Antibody Fv mutations against a Saliphagus heavy-metal-associated domain-containing protein

The target is a heavy-metal-associated domain-containing protein from Saliphagus.

Target sequence: MNEYTVRVDGMECQGCERVIRSRLTDLPGVTDVVPDADTGEVRVYGDPTRDRIRETIVDAGYDPST

Starting Fv, numbered sequentially along each chain: VH: QVQLVQSGAEVKKPGSSVKVSCKASGGSIYFSEVSWVRQAPGQGLEWMGWIIPHIGLTNYAQKFQGRVIITADESSNTAYMELNSLKSEDTAVYYCAKDRRRGRGGGGYSGFIGLDIWGQGTMVTVSS VL: DIVLTQTPLSLPVSLGDQASISCRSSQSLLLSNGNNLLHWYLQKPGQSPKLLIYKASNRASGVPDRFSGSGSGTDFTLKISRVEAEDLGVYFCSQDVTPYSITFGAGTKLELK

In silico complex, binder last:
């Protein structure tokens, strides 16, 4: 069980956090997602690849910067 | 401090539409989630939907899908809720409400703090 | 859909009493980081709702310390250590764990005996 931290530009509000959580939670192997608009970071738990996490964030309309 | 000021009370006939405005001051709604919540007389709170203006995304409660349109205008710093095909059971006070963007170090999972800022409410009465 | 069940629906009190209001969720509101996405609002007569407690136990700005929230997962409690006249009104719990929606409990009316 791994923990990934991804910085996300454009995640500015509670709604943004909910959208990002929903999209990443749907990825195979993800067990939990903890977005934080104040820090601009999303923590992802489970066994997804970093590439799949980043692709999902882009598809949701946001910009992963790490 | 951000304030939300809503348009005035309205009296409408069944079958018509209403559009309630919600103007923000002291901060921008563009980077916010703005929700609309209504309350029929003597009843509880009913969430209608939200908009996230900077990504152009809306979502509506299933009960209102097809009748409600939530929009926002960045230049006027105003959100709008339009409810169509009004019925007597739509008589309610309509609130806009939003999260507050907190500064750096907002305390853990700070983006999930609920609706911190509420407008004063707009009474919409639907009667023949 | 997450259902929030508040008890009691009406809570008659005398000023100075301790008051306790329950909110039970049909699904867990607990995230892996230990945060519960359960919030409490007070609506005084003729006013808009105001946020009292966020994430189960955190007092919003300006909320007196006689208000406290507790609980985790599915069972949550709001307590008022000594009720004052300004505390009268309707208390709502709410959750925003679900990704695209917000839900409210039915409310608990705190009123004088």
């Amino acid at each position: 069980m791994n923990e990934y931290t991804v910085r996300v530009d454009g995640m500015e509000c509670q709604g943004c956090e909910r959208v990002i959580r929903s999209r990443l939670t749907d990825l195979p192997g993800v067990t939990d997602v903890v977005p934080d608009a104040d820090t601009g970071e999303v923590r992802v738990y489970g066994d997804p690849t970093r590439d799949r996490i980043r692709e999902t964030i882009v598809d949701a309309g946001y910009d992963p910067s790490t | 401090q951000v304030q939300l000021v809503q348009s005035g009370a309205e009296v409408k006939k069944p079958g018509s539409s209403v559009k309630v405005s919600c103007k923000a001051s002291g901060g921008s709604i563009y980077f916010s989630e703005v929700s609309w919540v209504r309350q029929a007389p003597g009843q509880g709170l009913e969430w209608m939907g939200w908009i996230i203006p900077h990504i152009g995304l809306t979502n509506y409660a299933q009960k209102f899908q097809g009748r409600v349109i939530i929009t926002a205008d960045e230049s006027s710093n105003t959100a709008y809720m339009e409810l169509n095909s009004l019925k007597s059971e739509d008589t309610a006070v309509y609130y806009c409400a939003k999260d507050r963007r907190r500064g750096r170090g907002g305390g853990g999972y700070s983006g999930f703090i609920g609706l911190d800022i509420w407008g004063q409410g707009t009474m919409v009465t639907v009667s023949s | 859909d997450i259902v929030l069940t508040q008890t009691p629906l009406s809570l008659p009190v005398s000023l100075g009493d301790q008051a306790s209001i329950s909110c039970r969720s049909s699904q867990s509101l607990l995230l892996s980081n230990g945060n519960n996405l359960l919030h409490w609002y007070l609506q005084k007569p003729g006013q808009s709702p105001k946020l009292l407690i966020y994430k189960a136990s955190n007092r919003a700005s300006g909320v007196p310390d006689r208000f406290s929230g507790s609980g985790s997962g599915t069972d949550f409690t709001l307590k008022i250590s000594r009720v004052e006249a300004e505390d009268l009104g309707v208390y709502f719990c709410s959750q925003d764990v679900t990704p695209y929606s917000i839900t409210f409990g039915a409310g608990t009316k705190l009123e004088l005996k």

All structures here, and every verdict on whether a mutation helps or harms binding, are computed rather than measured.

The first round tests VL L31P, and predicted binding to the target is impaired. VL Leu31, in CDR-L1, only grazes target Arg21 and Asp32. The proline variant cannot be placed reliably on the target, so there are no new contacts to compare. Proline removes a backbone NH and restricts the backbone, which may distort a loop whose next residue, VL Ser32, hydrogen bonds to target Asp32. Leucine stays.

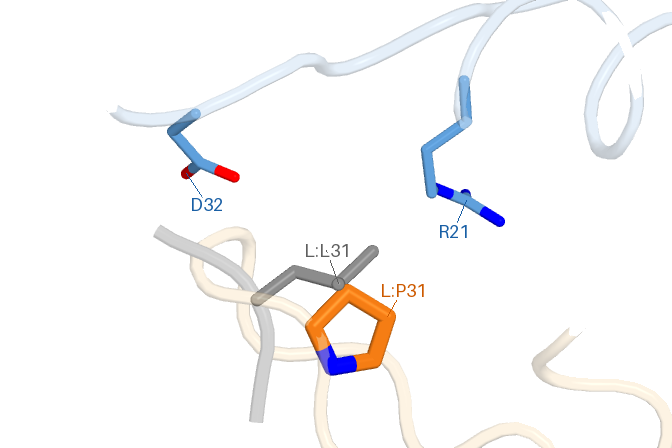
VL L31P beside target Arg21 and Asp32, with the old side chain gray, the new one orange and target residues blue. Only one of the repeated predictions is pictured each time, with dashes for its possible hydrogen bonds; only those that persist from model to model count as bonds in the text.

Once VH E33I is made in the starting design, the modelled interaction is undermined. VH Glu33, in CDR-H1, lies against target Gly15, hydrogen bonds to its backbone and forms a salt bridge with target Arg18. An isoleucine side chain can supply neither polar interaction, and no dependable model of the complex emerges. The mutation is dropped.

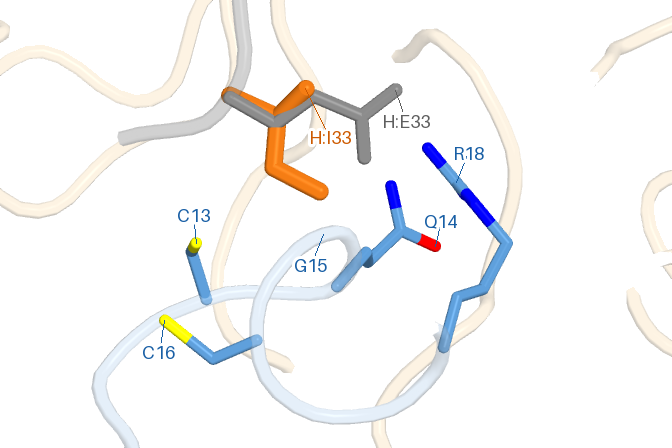
VH E33I laid onto the earlier design's pose, near target Gln14, Gly15 and Arg18.

The VH E33S variant is predicted to bind less avidly than the running best, which remains the starting design. Its placement on the target is also uncertain. Serine is polar but short and uncharged, so the two substitutions together suggest that this position needs glutamate's reach and charge to engage target Gly15 and Arg18.

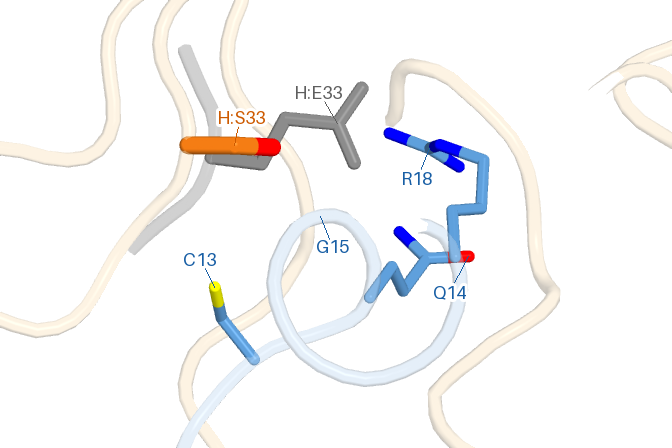
VH E33S with target Cys13, Gln14, Gly15 and Arg18.

VL P99A strengthens predicted binding. In CDR-L3, VL Pro99 rests against target Ser22, whereas the alanine makes a backbone hydrogen bond to target Arg18, as VL Thr98 now does too. Removing the ring plausibly lets the loop turn its backbone toward the arginine. Farther off, VH His54 and Ile55 gain packing against target Tyr62 and Gly61 respectively, while VH Ile113 loses its backbone bond to target Gln14 and VL Tyr100 leaves target Ser22. The mutation is carried forward.

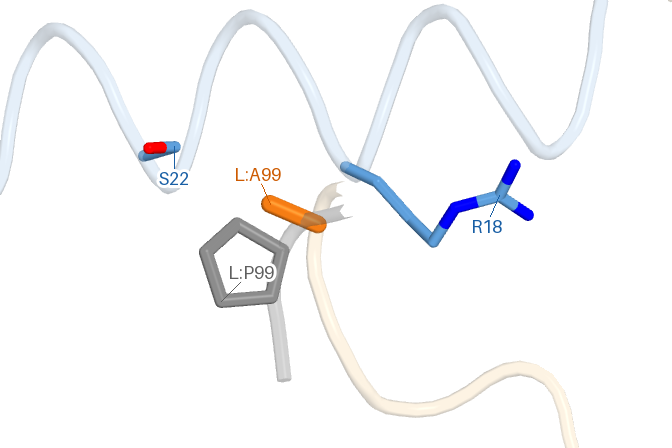
VL P99A with target Arg18 and Ser22.

Under VL S101P, computed binding is improved. Neither serine nor proline at this CDR-L3 position keeps a steady contact with the target, so the effect is presumably indirect, perhaps a stiffening of the loop in a useful shape. Elsewhere, VH Trp50 comes against target Val19 and VH Arg104 pairs with target Glu12, while VH His54 loses its packing with target Tyr62. The running best now carries VL P99A+S101P.

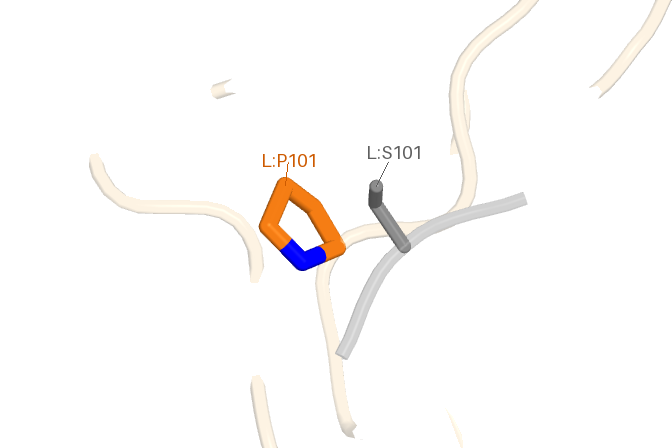
VL S101P, with no target residue close enough to be drawn.

Once VL S32L is made, the predicted interaction is weakened. The CDR-L1 serine hydrogen bonds to target Asp32. Leucine instead lies against target Asp32, Val34 and Tyr45, and among other shifts VH Phe112 loses its packing with target Glu12, Cys13 and Gln14. A likely reading is that extra nonpolar contact does not make up for covering a carboxylate while removing its hydrogen bond partner. Serine is retained.

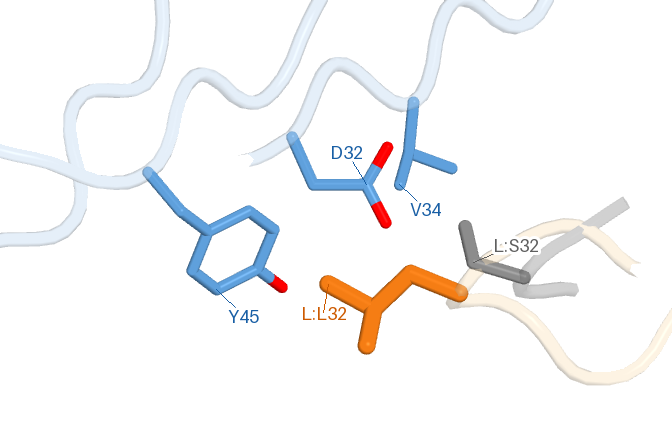
VL S32L with target Asp32, Val34 and Tyr45.

The VH Y109G variant is expected to bind about as well as the running best. VH Tyr109, in CDR-H3, only brushes target Asp38, and glycine is just as marginal beside target Asp36 and Asp38. The aromatic ring therefore appears to contribute little. The running best is unchanged.

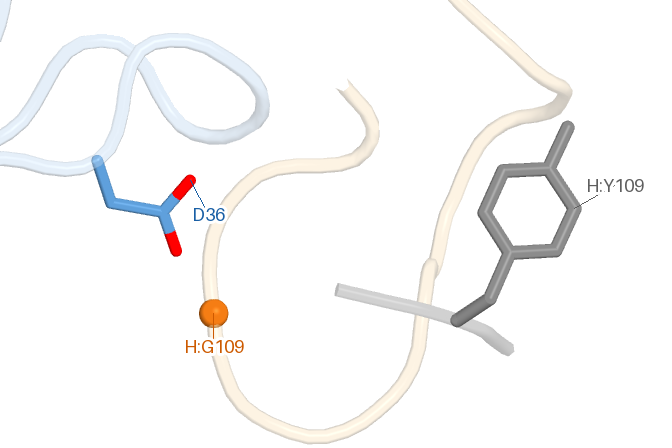
VH Y109G near target Asp36, with the old binder laid onto the new pose.

VH Y109K leaves predicted binding essentially unchanged. Although target Asp38 is near this position, the lysine finds no lasting partner. VH Arg102 gains a salt bridge to that aspartate and VL Ala99 packs against target Arg18, while VH Arg104 loses its bridge to target Glu12 and VH Gly114 its backbone bond to target Gln14. Simply placing a positive charge near an acidic patch seems insufficient, and tyrosine stays.

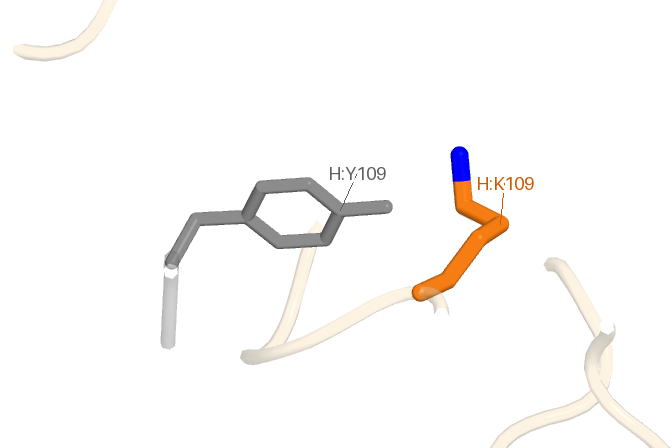
VH Y109K, with the old binder laid onto the new pose and no target residue near enough to draw.

Modelled binding under VH I113H is improved. The CDR-H3 isoleucine hardly reaches target Gln14, whereas histidine packs against it, and a flat polar ring may suit the glutamine amide better than a branched hydrocarbon does. The rest of the loop also adjusts. VH Arg102 gains a backbone-to-backbone hydrogen bond with target Glu12, a salt bridge with target Glu17 and packing against target Ala37. Meanwhile VH Arg104 loses its bridge to target Glu12, and VH Phe112 its packing with target Glu12 and Cys13. The benefit may come partly from this rearrangement. Histidine joins the running best.

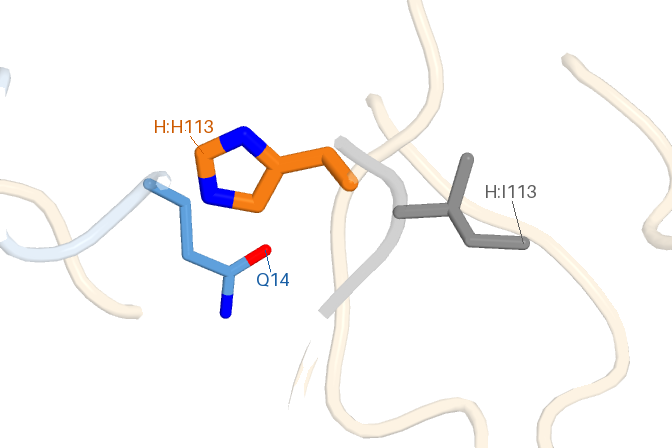
VH I113H with target Gln14.

Once VH H54L is made, the computed interaction is severely undermined. VH His54, in CDR-H2, both packs against target Gly10 and hydrogen bonds to its backbone. Leucine keeps the packing but cannot make the bond, which suggests that the polar contact is what matters here. VH Arg102 also loses its backbone bond to target Glu12 and its contact with target Ala37. The mutation is discarded.

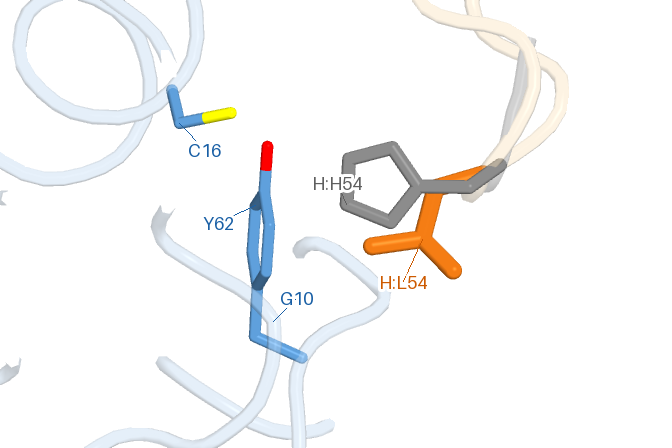
VH H54L with target Gly10, Cys16 and Tyr62.

The VH G105P variant is predicted to bind far less avidly than the running best. VH Gly105 only skims target Glu12, and proline makes no stable contact. The losses lie elsewhere in CDR-H3: VH Asp99 no longer bonds to the backbone of target Gln14, and target Glu12 loses both the packing of VH Arg101 and the backbone bond of VH Arg102. Glycine probably permits a loop shape that proline cannot adopt, and it is kept.

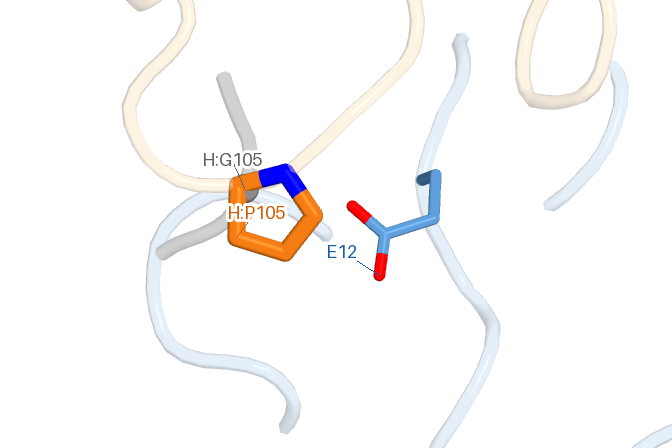
VH G105P with target Glu12.

VL L31F greatly weakens predicted binding. In the running best, VL Leu31 packs against target Arg21. Phenylalanine keeps that contact and adds target Pro35, but VH Ile55 comes away from target Gly61, and target Glu12 again loses its packing with VH Arg101 and its backbone bond with VH Arg102. The larger ring may shift how the whole Fv sits, at the expense of VH contacts. The mutation is not kept.

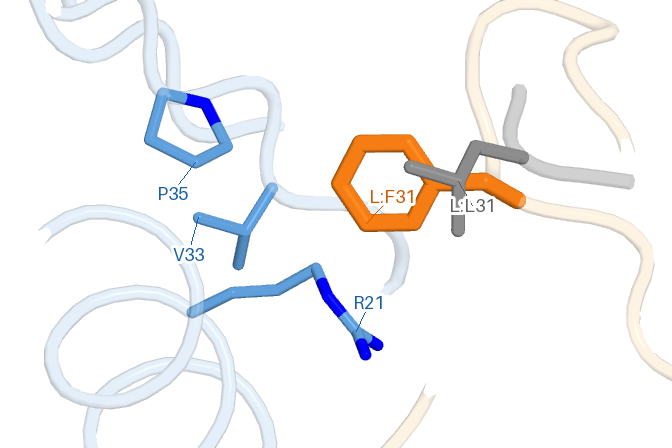
VL L31F with target Arg21, Val33 and Pro35.

Under VH D99E, computed binding is roughly preserved. The CDR-H3 aspartate packs against target Gln14 and hydrogen bonds to its backbone. The longer glutamate does both, adds another hydrogen bond to that glutamine and reaches target Cys13. These and other gains may be offset by losses, including VH Ile55 against target Gly61 and the backbone bond between VH Arg102 and target Glu12. The running best keeps aspartate.

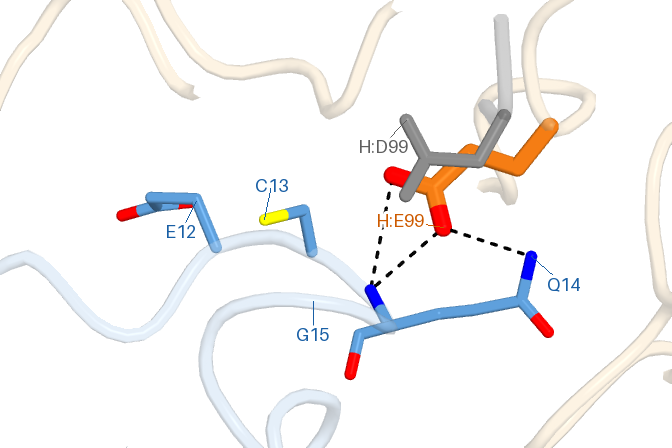
VH D99E with target Glu12, Cys13, Gln14 and Gly15.

Once VL L31Y is made, the modelled interaction is much weaker. Tyrosine lies against target Arg21 as leucine does. Target Glu12 gains a hydrogen bond from VH Arg101 and a salt bridge with VH Arg104, but loses its salt bridge with VH Arg101 and its backbone bond with VH Arg102. VH Ile55 again leaves target Gly61. Both aromatic substitutions thus disturb distant contacts, pointing to ring bulk as the likely problem. Leucine remains.

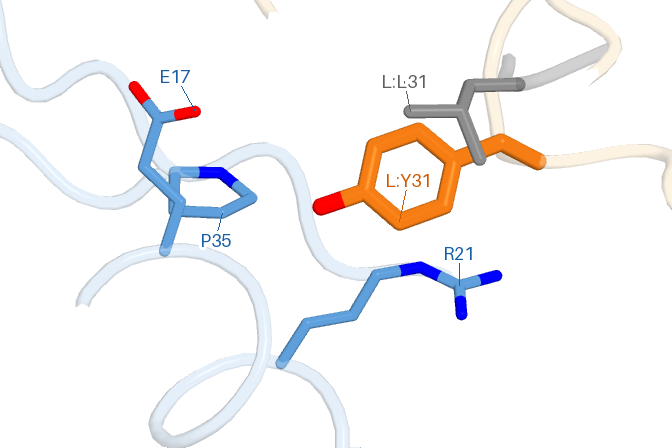
VL L31Y with target Glu17, Arg21 and Pro35.

The VL A99P variant, which restores the starting residue, is expected to bind far less avidly than the running best. Alanine's backbone hydrogen bond to target Arg18 gives way to a faint contact between proline and target Ser22. Despite some gains, including a backbone bond from VL Asp96 to target Arg18, VH Ile52, His54 and Ile55 lose packing with target Cys16, Gly10 and Gly61 respectively. This agrees with the earlier round at this position, and alanine stays.

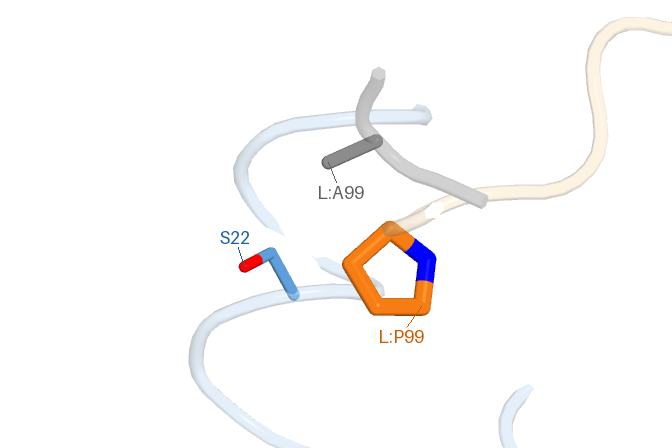
VL A99P near target Ser22, with the old binder laid onto the new pose.

The best design overall combines VH I113H with VL P99A+S101P. It is predicted to bind far better than the starting design, and its interface is modelled with confidence.

Final Fv: VH: QVQLVQSGAEVKKPGSSVKVSCKASGGSIYFSEVSWVRQAPGQGLEWMGWIIPHIGLTNYAQKFQGRVIITADESSNTAYMELNSLKSEDTAVYYCAKDRRRGRGGGGYSGFHGLDIWGQGTMVTVSS VL: DIVLTQTPLSLPVSLGDQASISCRSSQSLLLSNGNNLLHWYLQKPGQSPKLLIYKASNRASGVPDRFSGSGSGTDFTLKISRVEAEDLGVYFCSQDVTAYPITFGAGTKLELK

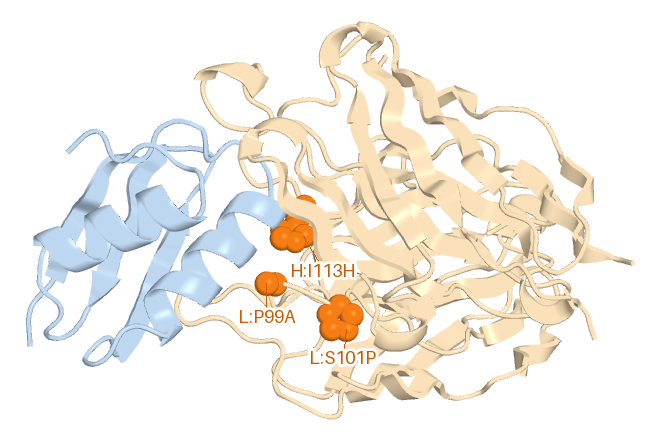
The final complex, with the target pale blue, the binder pale orange and the side chains that differ from the start as orange spheres.

Against this target, the predictions favor polar groups matched to the stretch from target Gly10 to Arg18. They prefer glutamate at VH 33 for target Gly15 and Arg18, histidine at VH 54 for the backbone of target Gly10, and histidine at VH 113 for target Gln14, which either acidic residue at VH 99 can also engage. In VL they prefer serine at 32 for target Asp32, leucine at 31 against target Arg21, alanine at 99 for a backbone bond to target Arg18, and proline at 101, away from direct contact.

Several positions that were not mutated also carry the modelled interface. VH Arg101, Arg102 and Arg104 pair with the target's acidic residues, VL Asp96 pairs with target Arg18, and the hydrophobic VH Trp50, Ile52, Ile55 and Leu57 cover the region of target Cys13, Cys16, Val19 and Tyr62.

The predictions disfavor trading hydrogen bonding side chains for hydrocarbons at VH 33, VH 54 or VL 32, shortening VH 33 to serine, placing an aromatic ring at VL 31, and putting proline at VL 31, VL 99 or VH 105. VH 109 tolerates glycine or lysine without benefit. Extra contacts at a mutated residue are a poor guide on their own, so each mutation is best judged by its predicted effect across the whole interface.